A lysine in a loop, followed by a proline and a phenylalanine, marks the binding site on the target, a response regulatory domain-containing protein from Chloroflexota. Beside it lies a helical surface of leucines and valine with charged residues around its rim.

Target sequence: MTKHILVVDDKNELLHLMRRVLEDEEYQVSILQHGRETLARVKRDLPDLLILDLRLGDVSGQEILKQLRADPLTREVPVIVYTAAVLEAEQVSKLVAEQPGYYQGVHVVQKPFELTNLLALVQQVLNEPAH

The starting design is a 70-residue minibinder that faces this site with two helices: SESPEELRRRRAERVLVMTIEFLAMEDVFNQIEDEGGEGYFTLEEQRAIRRALDDLRPILFAAKRRNGLN

In silico complex, binder last:
């Protein structure tokens, strides 16, 4: 069964290139440019993975993450957070460290990143056995 | 050995990787500018970095288009 990835980022060029890269890895990919639509889209589609930028022009990605974890429909969707915002990345890392069970399945990647490493993490998250 | 099709695909992937990583690095510098870049780089260095990013961007995007990566 083909895994479905939703990518949320307000940078249109990066969204389309990320979609292309992930489709080349044979994933089903949806993109979303407007952050405030993220919760509704995740509830509707229940993707196997959300890739989420923390710095979205219309809403905080950290707030979206908190909303996803508070909702029983979406709380188990794995999330890779990727961001150029060092302070926001540290805040999310602290949240995960303080409540590791509540934020299980949340991973943080800082920009700039090596694409090969990001793709390896995507594969790991989607295919990691339950232990 | 690599077929001509496999070589074309590998070349397109290298351009794609370079473009994605460039965009991610551009985002980092944009964030630095928003925070007040003088803590990171002198004003002269900031101008030089911006100029370099602006020069590289159209080159990468032209290569992306030639490799069918729209």
């Amino acid at each position: 069964m083909t895994k479905h990835i939703l990518v949320v980022d307000d940078k249109n060029e990066l969204l389309h290139l990320m979609r292309r890269v992930l489709e080349d890895e044979e994933y089903q990919v949806s993109i979303l440019q407007h952050g405030r639509e993220t919760l509704a889209r995740v509830k509707r589609d229940l993707p196997d993975l959300l890739i989420l930028d923390l710095r979205l022009g219309d809403v905080s990605g950290q707030e979206i993450l908190k909303q996803l974890r508070a909702d029983p429909l979406t709380r188990e969707v794995p999330v890779i957070v990727y961001t150029a915002a060092v302070l926001e990345a540290e805040q999310v890392s602290k949240l995960v460290a303080e409540q590791p069970g509540y934020y299980q399945g949340v991973h943080v990647v800082q920009k700039p990143f090596e694409l090969t490493n990001l793709l390896a993490l995507v594969q790991q998250v989607l295919n990691e056995p339950a232990h | 050995s690599e077929s001509p099709e496999e070589l074309r695909r590998r070349r397109a992937e290298r351009v794609l990787v370079m473009t994605i990583e460039f965009l991610a690095m551009e985002d980092v510098f944009n964030q630095i500018e928003d925070e007040g870049g003088e803590g990171y780089f002198t004003l002269e260095e900031q101008r030089a970095i911006r100029r370099a990013l602006d020069d590289l961007r159209p080159i990468l995007f032209a290569a992306k288009r030639r490799n069918g990566l729209n």

All structures here are computed, and each outcome comes from comparing modelled interfaces, not from measurement. Every mutant is made from and judged against the parent, meaning the best design so far.

## Mutant 1: L69Q

What happens when L69Q puts a polar side chain in the binder's terminal loop?

Result: The edit is predicted to be tolerated, and the parent stays. Leu69 only grazes target Leu17 and Arg20, while glutamine finds no lasting partner. Some packing by binder Ile20, Asp27 and Gln31 also disappears, at no evident cost.

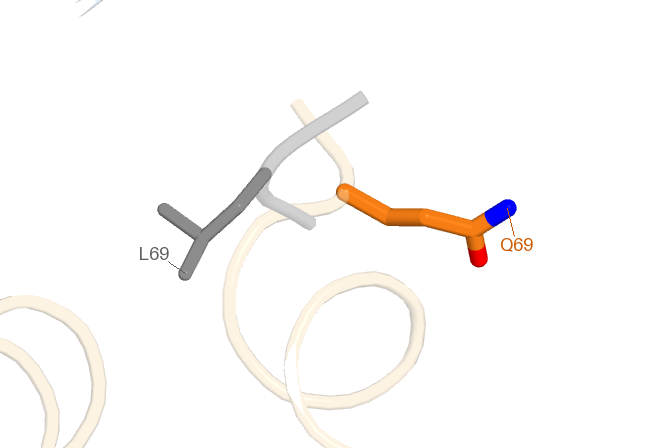
L69Q with the old binder laid onto the new pose, the old side chain gray and the new orange; target residues, blue in close-ups, are too distant to appear here. Each close-up shows one of several predicted models, with close polar atoms joined by dashes; the text counts only contacts that most of the models share.

## Mutant 2: D27H

Can histidine replace an aspartate in the binder's first helix, as in D27H?

Result: Predicted affinity decreases. Asp27 forms salt bridges with target Lys11 and Lys111, despite lying near the target's acidic Asp53. The mutant cannot be placed reliably, perhaps because a mostly neutral histidine offers those lysines no opposite charge.

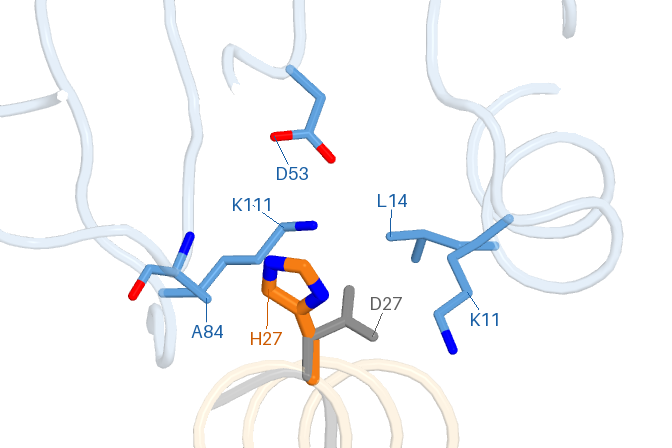
D27H laid onto the parent's pose, near target Lys11, Asp53 and Lys111.

## Mutant 3: L23R/K64V

How does L23R/K64V fare, with one edit in each binder helix?

Result: The calculation disfavors the pair. In the parent, Leu23 rests against target Glu13 and Leu14, and Lys64 against target Leu17. The mutant has no dependable binding geometry. A long, charged arginine may suit the leucine's niche poorly, but either edit could be responsible.

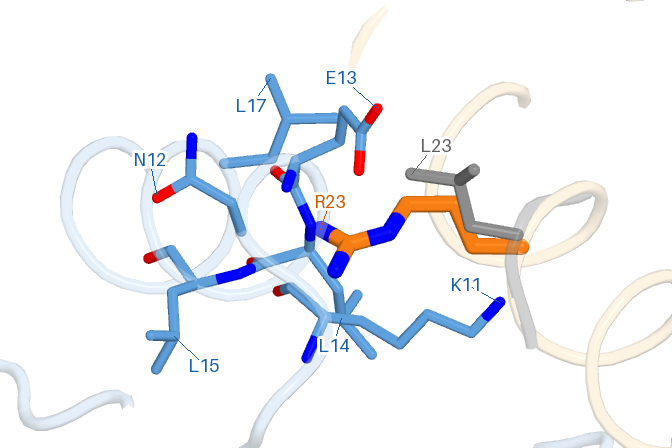
L23R laid onto the parent's pose, among target Lys11, Glu13, Leu14 and Leu17.

## Mutant 4: L23Y/K64M

What about an aromatic ring and a flexible nonpolar chain, L23Y/K64M?

Result: This combination is predicted to be damaging. Its placement is uncertain, so the new contacts cannot be read. Methionine could plausibly mimic the lysine's hydrocarbon stem on target Leu17, which casts suspicion on the bulky tyrosine without isolating it.

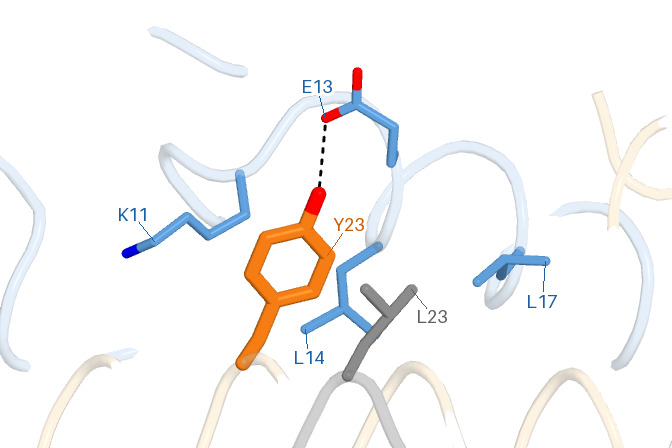
L23Y beside target Lys11, Glu13, Leu14 and Leu17.

## Mutant 5: L23A/K64E

What follows when L23A/K64E shrinks one side chain and reverses the other's charge?

Result: Modelled affinity falls, and no trustworthy complex emerges. Alanine would remove most of the surface that meets target Glu13 and Leu14, while glutamate would bring an acid near target Leu17. The two effects cannot be separated.

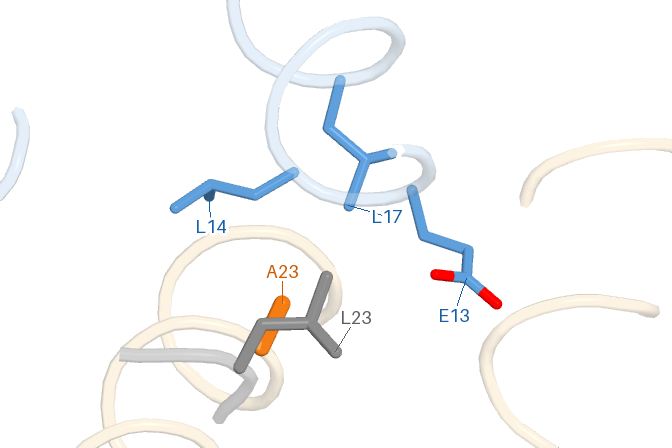
L23A with target Glu13, Leu14 and Leu17.

## Mutant 6: T19V/L23V

How do valines on neighbouring turns of the first helix, T19V/L23V, compare with the parent?

Result: They are disfavored by the calculation. Binder Thr19 normally lies against target Leu17, next to the patch that binder Leu23 covers. The mutant's position is unresolved. Valine reaches less far than leucine and is less suited to helices, either of which might contribute.

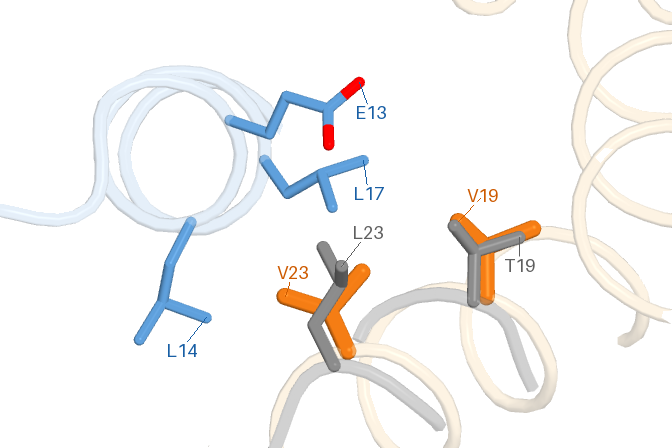
T19V/L23V facing target Glu13, Leu14 and Leu17.

## Mutant 7: R57N

Does it matter if R57N removes a positive charge from the second helix?

Result: Predicted affinity is about unchanged, and the parent is retained. Arg57 makes a salt bridge with target Glu13, whereas asparagine has no persistent contact. The bridge seems to add little, as is common when water competes for charged groups.

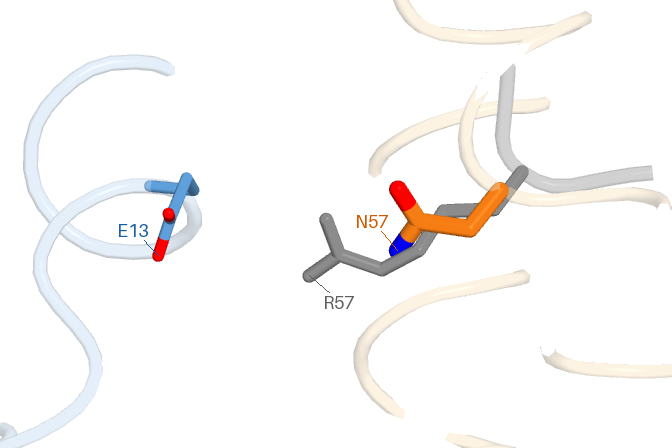
R57N opposite target Glu13.

## Mutant 8: L69I

What does L69I, a swap of isomers in the terminal loop, do?

Result: It is predicted to be advantageous and is carried forward. Isoleucine brushes target Leu17 and Arg20 only lightly, as leucine does, so the contacts do not explain the gain.

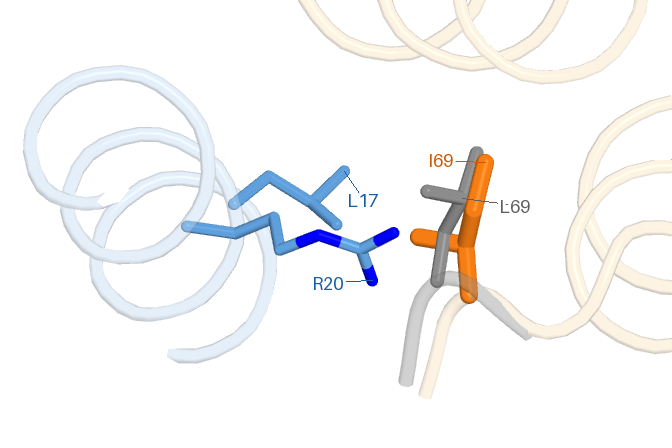
L69I near target Leu17 and Arg20.

## Mutant 9: A24L

How does the interface respond when A24L enlarges a side chain in the first helix?

Result: The calculation finds the edit neutral, and it is not adopted. Alanine meets target Lys111 and Phe113, and leucine also reaches Leu14 and Pro112. However, binder Val17, Ile20 and Met25 lose their packing against target Leu115, Phe113 and Pro112, respectively. The gains and losses may cancel.

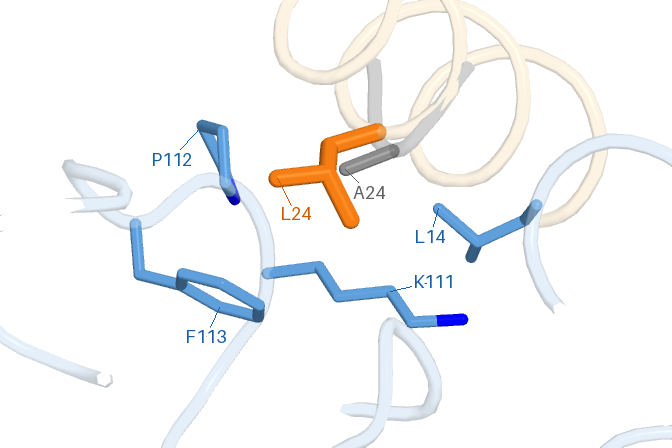
A24L among target Leu14, Lys111, Pro112 and Phe113.

## Mutant 10: E13R

What comes of reversing a charge early in the first helix with E13R?

Result: Predicted affinity increases greatly, and this mutant becomes the parent. The binder's Glu13 has no stable partner, but arginine forms a salt bridge with target Glu25. Replacing an acid with a base near this acidic rim probably accounts for the benefit. Target Arg20 also gains packing from binder Leu16 and a hydrogen bond from the backbone of binder Gly68, while binder Val28 leaves target Ala84.

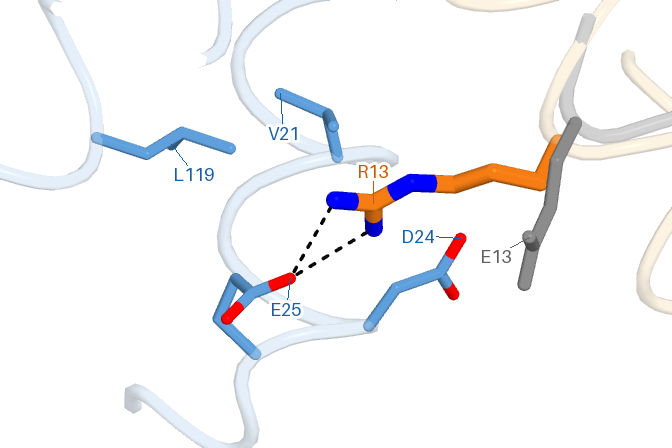
E13R with target Val21, Asp24, Glu25 and Leu119.

## Mutant 11: K64L

How does K64L, a nonpolar replacement in the second helix, perform?

Result: The calculation favors it, and the edit is kept. Leucine lies against target Leu17 as lysine does, but presumably suits that hydrophobic neighbour better because it carries no charge. Binder Phe61 now reaches Leu17 too, although the backbone hydrogen bond from binder Gly68 to target Arg20 is lost.

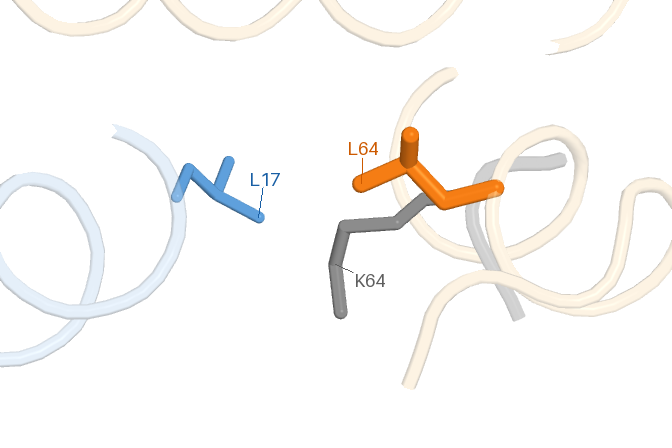
K64L beside target Leu17.

## Mutant 12: A24L/D34R

What if the larger residue at binder position 24 accompanies a charge reversal, in A24L/D34R?

Result: The pair is predicted to be advantageous, and both edits enter the parent. Leu24 adds target Leu14 to alanine's contacts with Lys111 and Phe113. Arg34 trades aspartate's salt bridge with target Arg55 for packing against it, despite their like charges. Among other losses, binder Gln31 gives up its hydrogen bond to Arg55.

Arginines can stack on one another, which may soften the repulsion, but the contacts give no clear explanation. A24L alone is neutral in an earlier parent and D34R is never tested alone, so the credit belongs to the pair.

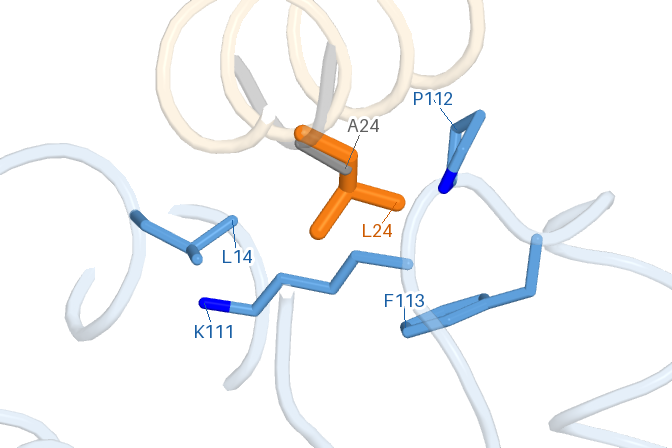
A24L against target Leu14, Lys111, Pro112 and Phe113.

## Mutant 13: L23Y

What does L23Y do without a second edit?

Result: Computed affinity decreases. Tyrosine keeps the contact with target Glu13 but meets Leu17 in place of Leu14. Binder Leu24 also loses target Leu14, Phe61 loses target Leu17, and Arg57 loses its salt bridge. The ring appears to unsettle its neighbours.

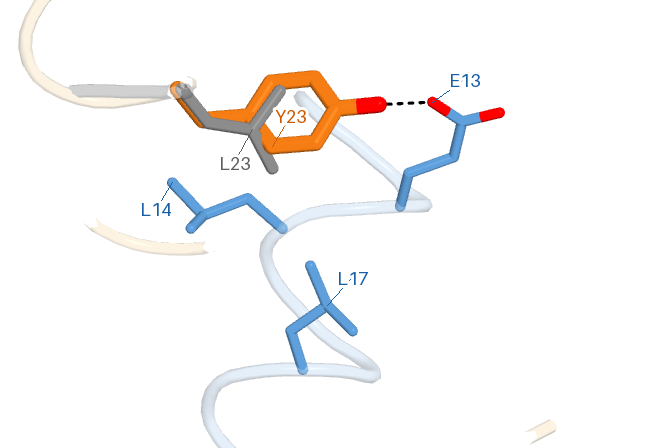
L23Y next to target Glu13, Leu14 and Leu17.

## Mutant 14: L23F

Does the ring behave differently without its hydroxyl, in L23F?

Result: This edit is also predicted to be damaging. Phenylalanine makes the same shift from target Leu14 to Leu17, and binder Leu24 and Phe61 lose the same packing. That points to the ring's size and shape as the problem, more than tyrosine's polarity.

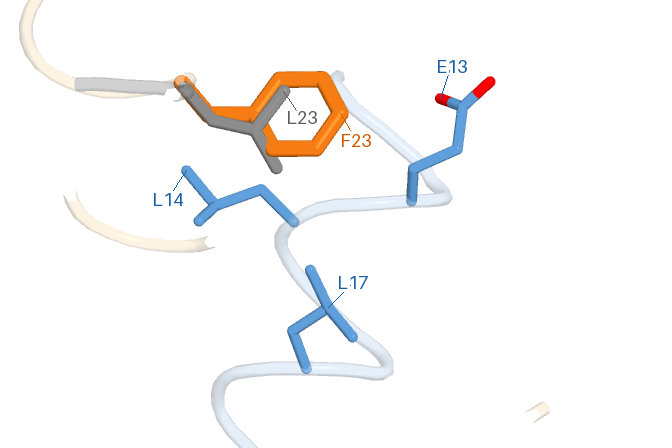
L23F next to target Glu13, Leu14 and Leu17.

## Mutant 15: L24A/D27I

What happens when L24A/D27I restores the alanine and makes a nearby acidic position nonpolar?

Result: The mutant is disfavored by the calculation. Ile27 still touches target Lys11 but cannot form aspartate's salt bridges with Lys11 and Lys111, and Ala24 falls short of target Leu14. Binder Ile20 regains target Phe113, while binder Gln31 and Arg34 lose packing. The missing charge is a plausible cause, in line with D27H, though it is not isolated here.

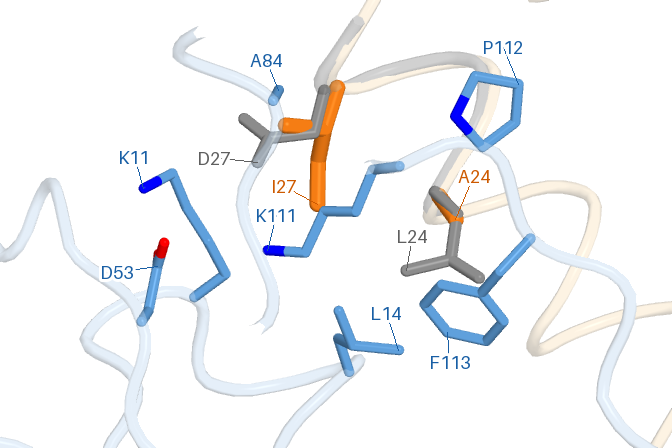
L24A/D27I with target Lys11, Leu14, Asp53, Lys111 and Phe113.

## Mutant 16: E35H/F61V

How does E35H/F61V, which alters both helices, turn out?

Result: Predicted affinity goes down. Glu35 only skims target Ala85, whereas histidine forms a hydrogen bond with target Arg55, and binder Arg34 stops packing there. Val61 loses phenylalanine's hold on target Glu13 and Leu17. The lost packing may outweigh the new bond, but neither edit can be blamed individually.

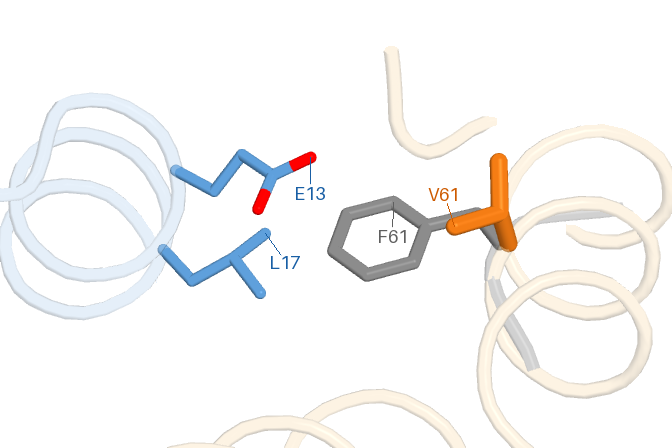
F61V opposite target Glu13 and Leu17.

## Mutant 17: E21D

What is the effect of shortening an acid in the first helix with E21D?

Result: The calculation disfavors the edit. Glu21 accepts a hydrogen bond from the backbone of target Leu115 and also lies against that residue. Aspartate preserves the bond but not the packing, suggesting that glutamate's extra methylene matters.

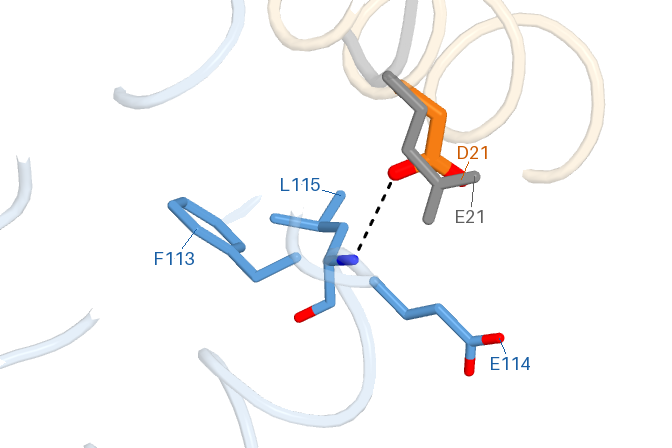
E21D beside target Phe113, Glu114 and Leu115.

## Mutant 18: R13V

Can a small, neutral side chain serve at binder position 13, as in R13V?

Result: Modelled affinity decreases. The salt bridge with target Glu25 disappears, leaving valine in glancing contact with target Asp24. Arginine therefore seems to contribute an attraction of its own, beyond removing the original glutamate.

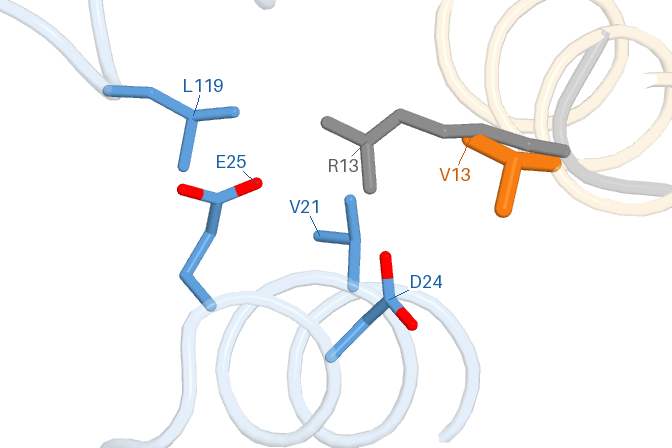
R13V with target Val21, Asp24, Glu25 and Leu119.

## Mutant 19: E21V

What if E21V makes binder position 21 nonpolar?

Result: The edit is predicted to be severely damaging. Valine's side chain cannot form a hydrogen bond to the backbone of target Leu115, and it keeps no regular target contact. Binder Leu24 loses target Phe113, Asp27 its bridge to target Lys11, and Phe61 its packing on target Leu17. New contacts, including those to target Asp24 and Tyr82, do not compensate. Such widespread change suggests that glutamate helps hold the helix in register.

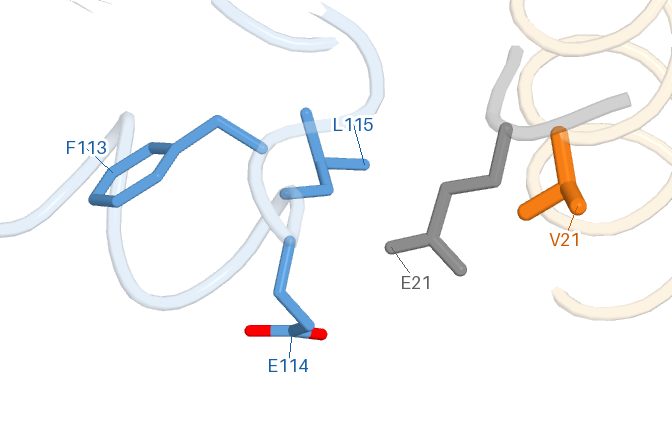
E21V beside target Phe113, Glu114 and Leu115.

## Which design ranks highest?

Mutant 12 is the best overall. It carries E13R/A24L/D34R/K64L/L69I, its interface is modelled with confidence, and its predicted affinity is far above that of the starting design.

Final sequence: SESPEELRRRRARRVLVMTIEFLLMEDVFNQIEREGGEGYFTLEEQRAIRRALDDLRPILFAALRRNGIN

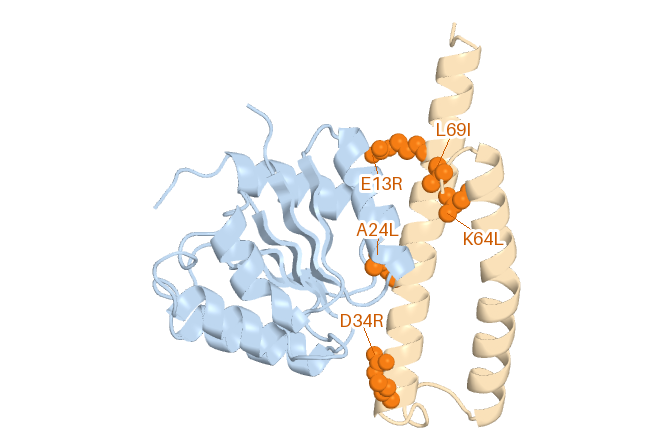
The final complex, with the target pale blue, the binder pale orange and the side chains that differ from the start as orange spheres.

## What does this target want from a binder?

The predictions favor a hydrophobic helical face with well-placed charges around it. Binder Leu16, Val17, Thr19 and Ile20 cover the patch formed by target Leu17, Val21 and Leu115, and Phe61 and Leu64 join them on Leu17. Leucine is the preferred residue among those tried at binder position 23, against target Leu14, while position 24 accepts alanine or leucine.

Among the polar positions, the calculations favor arginine at 13 for target Glu25, glutamate at 21 for the backbone of target Leu115, and aspartate at 27 for target Lys11 and Lys111. The salt bridge from binder Arg57 appears dispensable, Arg34 is supported only together with Leu24, and Ile69 is favored for no visible reason.

The predictions argue against aromatic rings at binder position 23, a shorter or nonpolar residue at 21, and removing the favored charge at 13 or 27. Shrinking Leu23 or Phe61 also looks risky, though that evidence comes only from paired edits.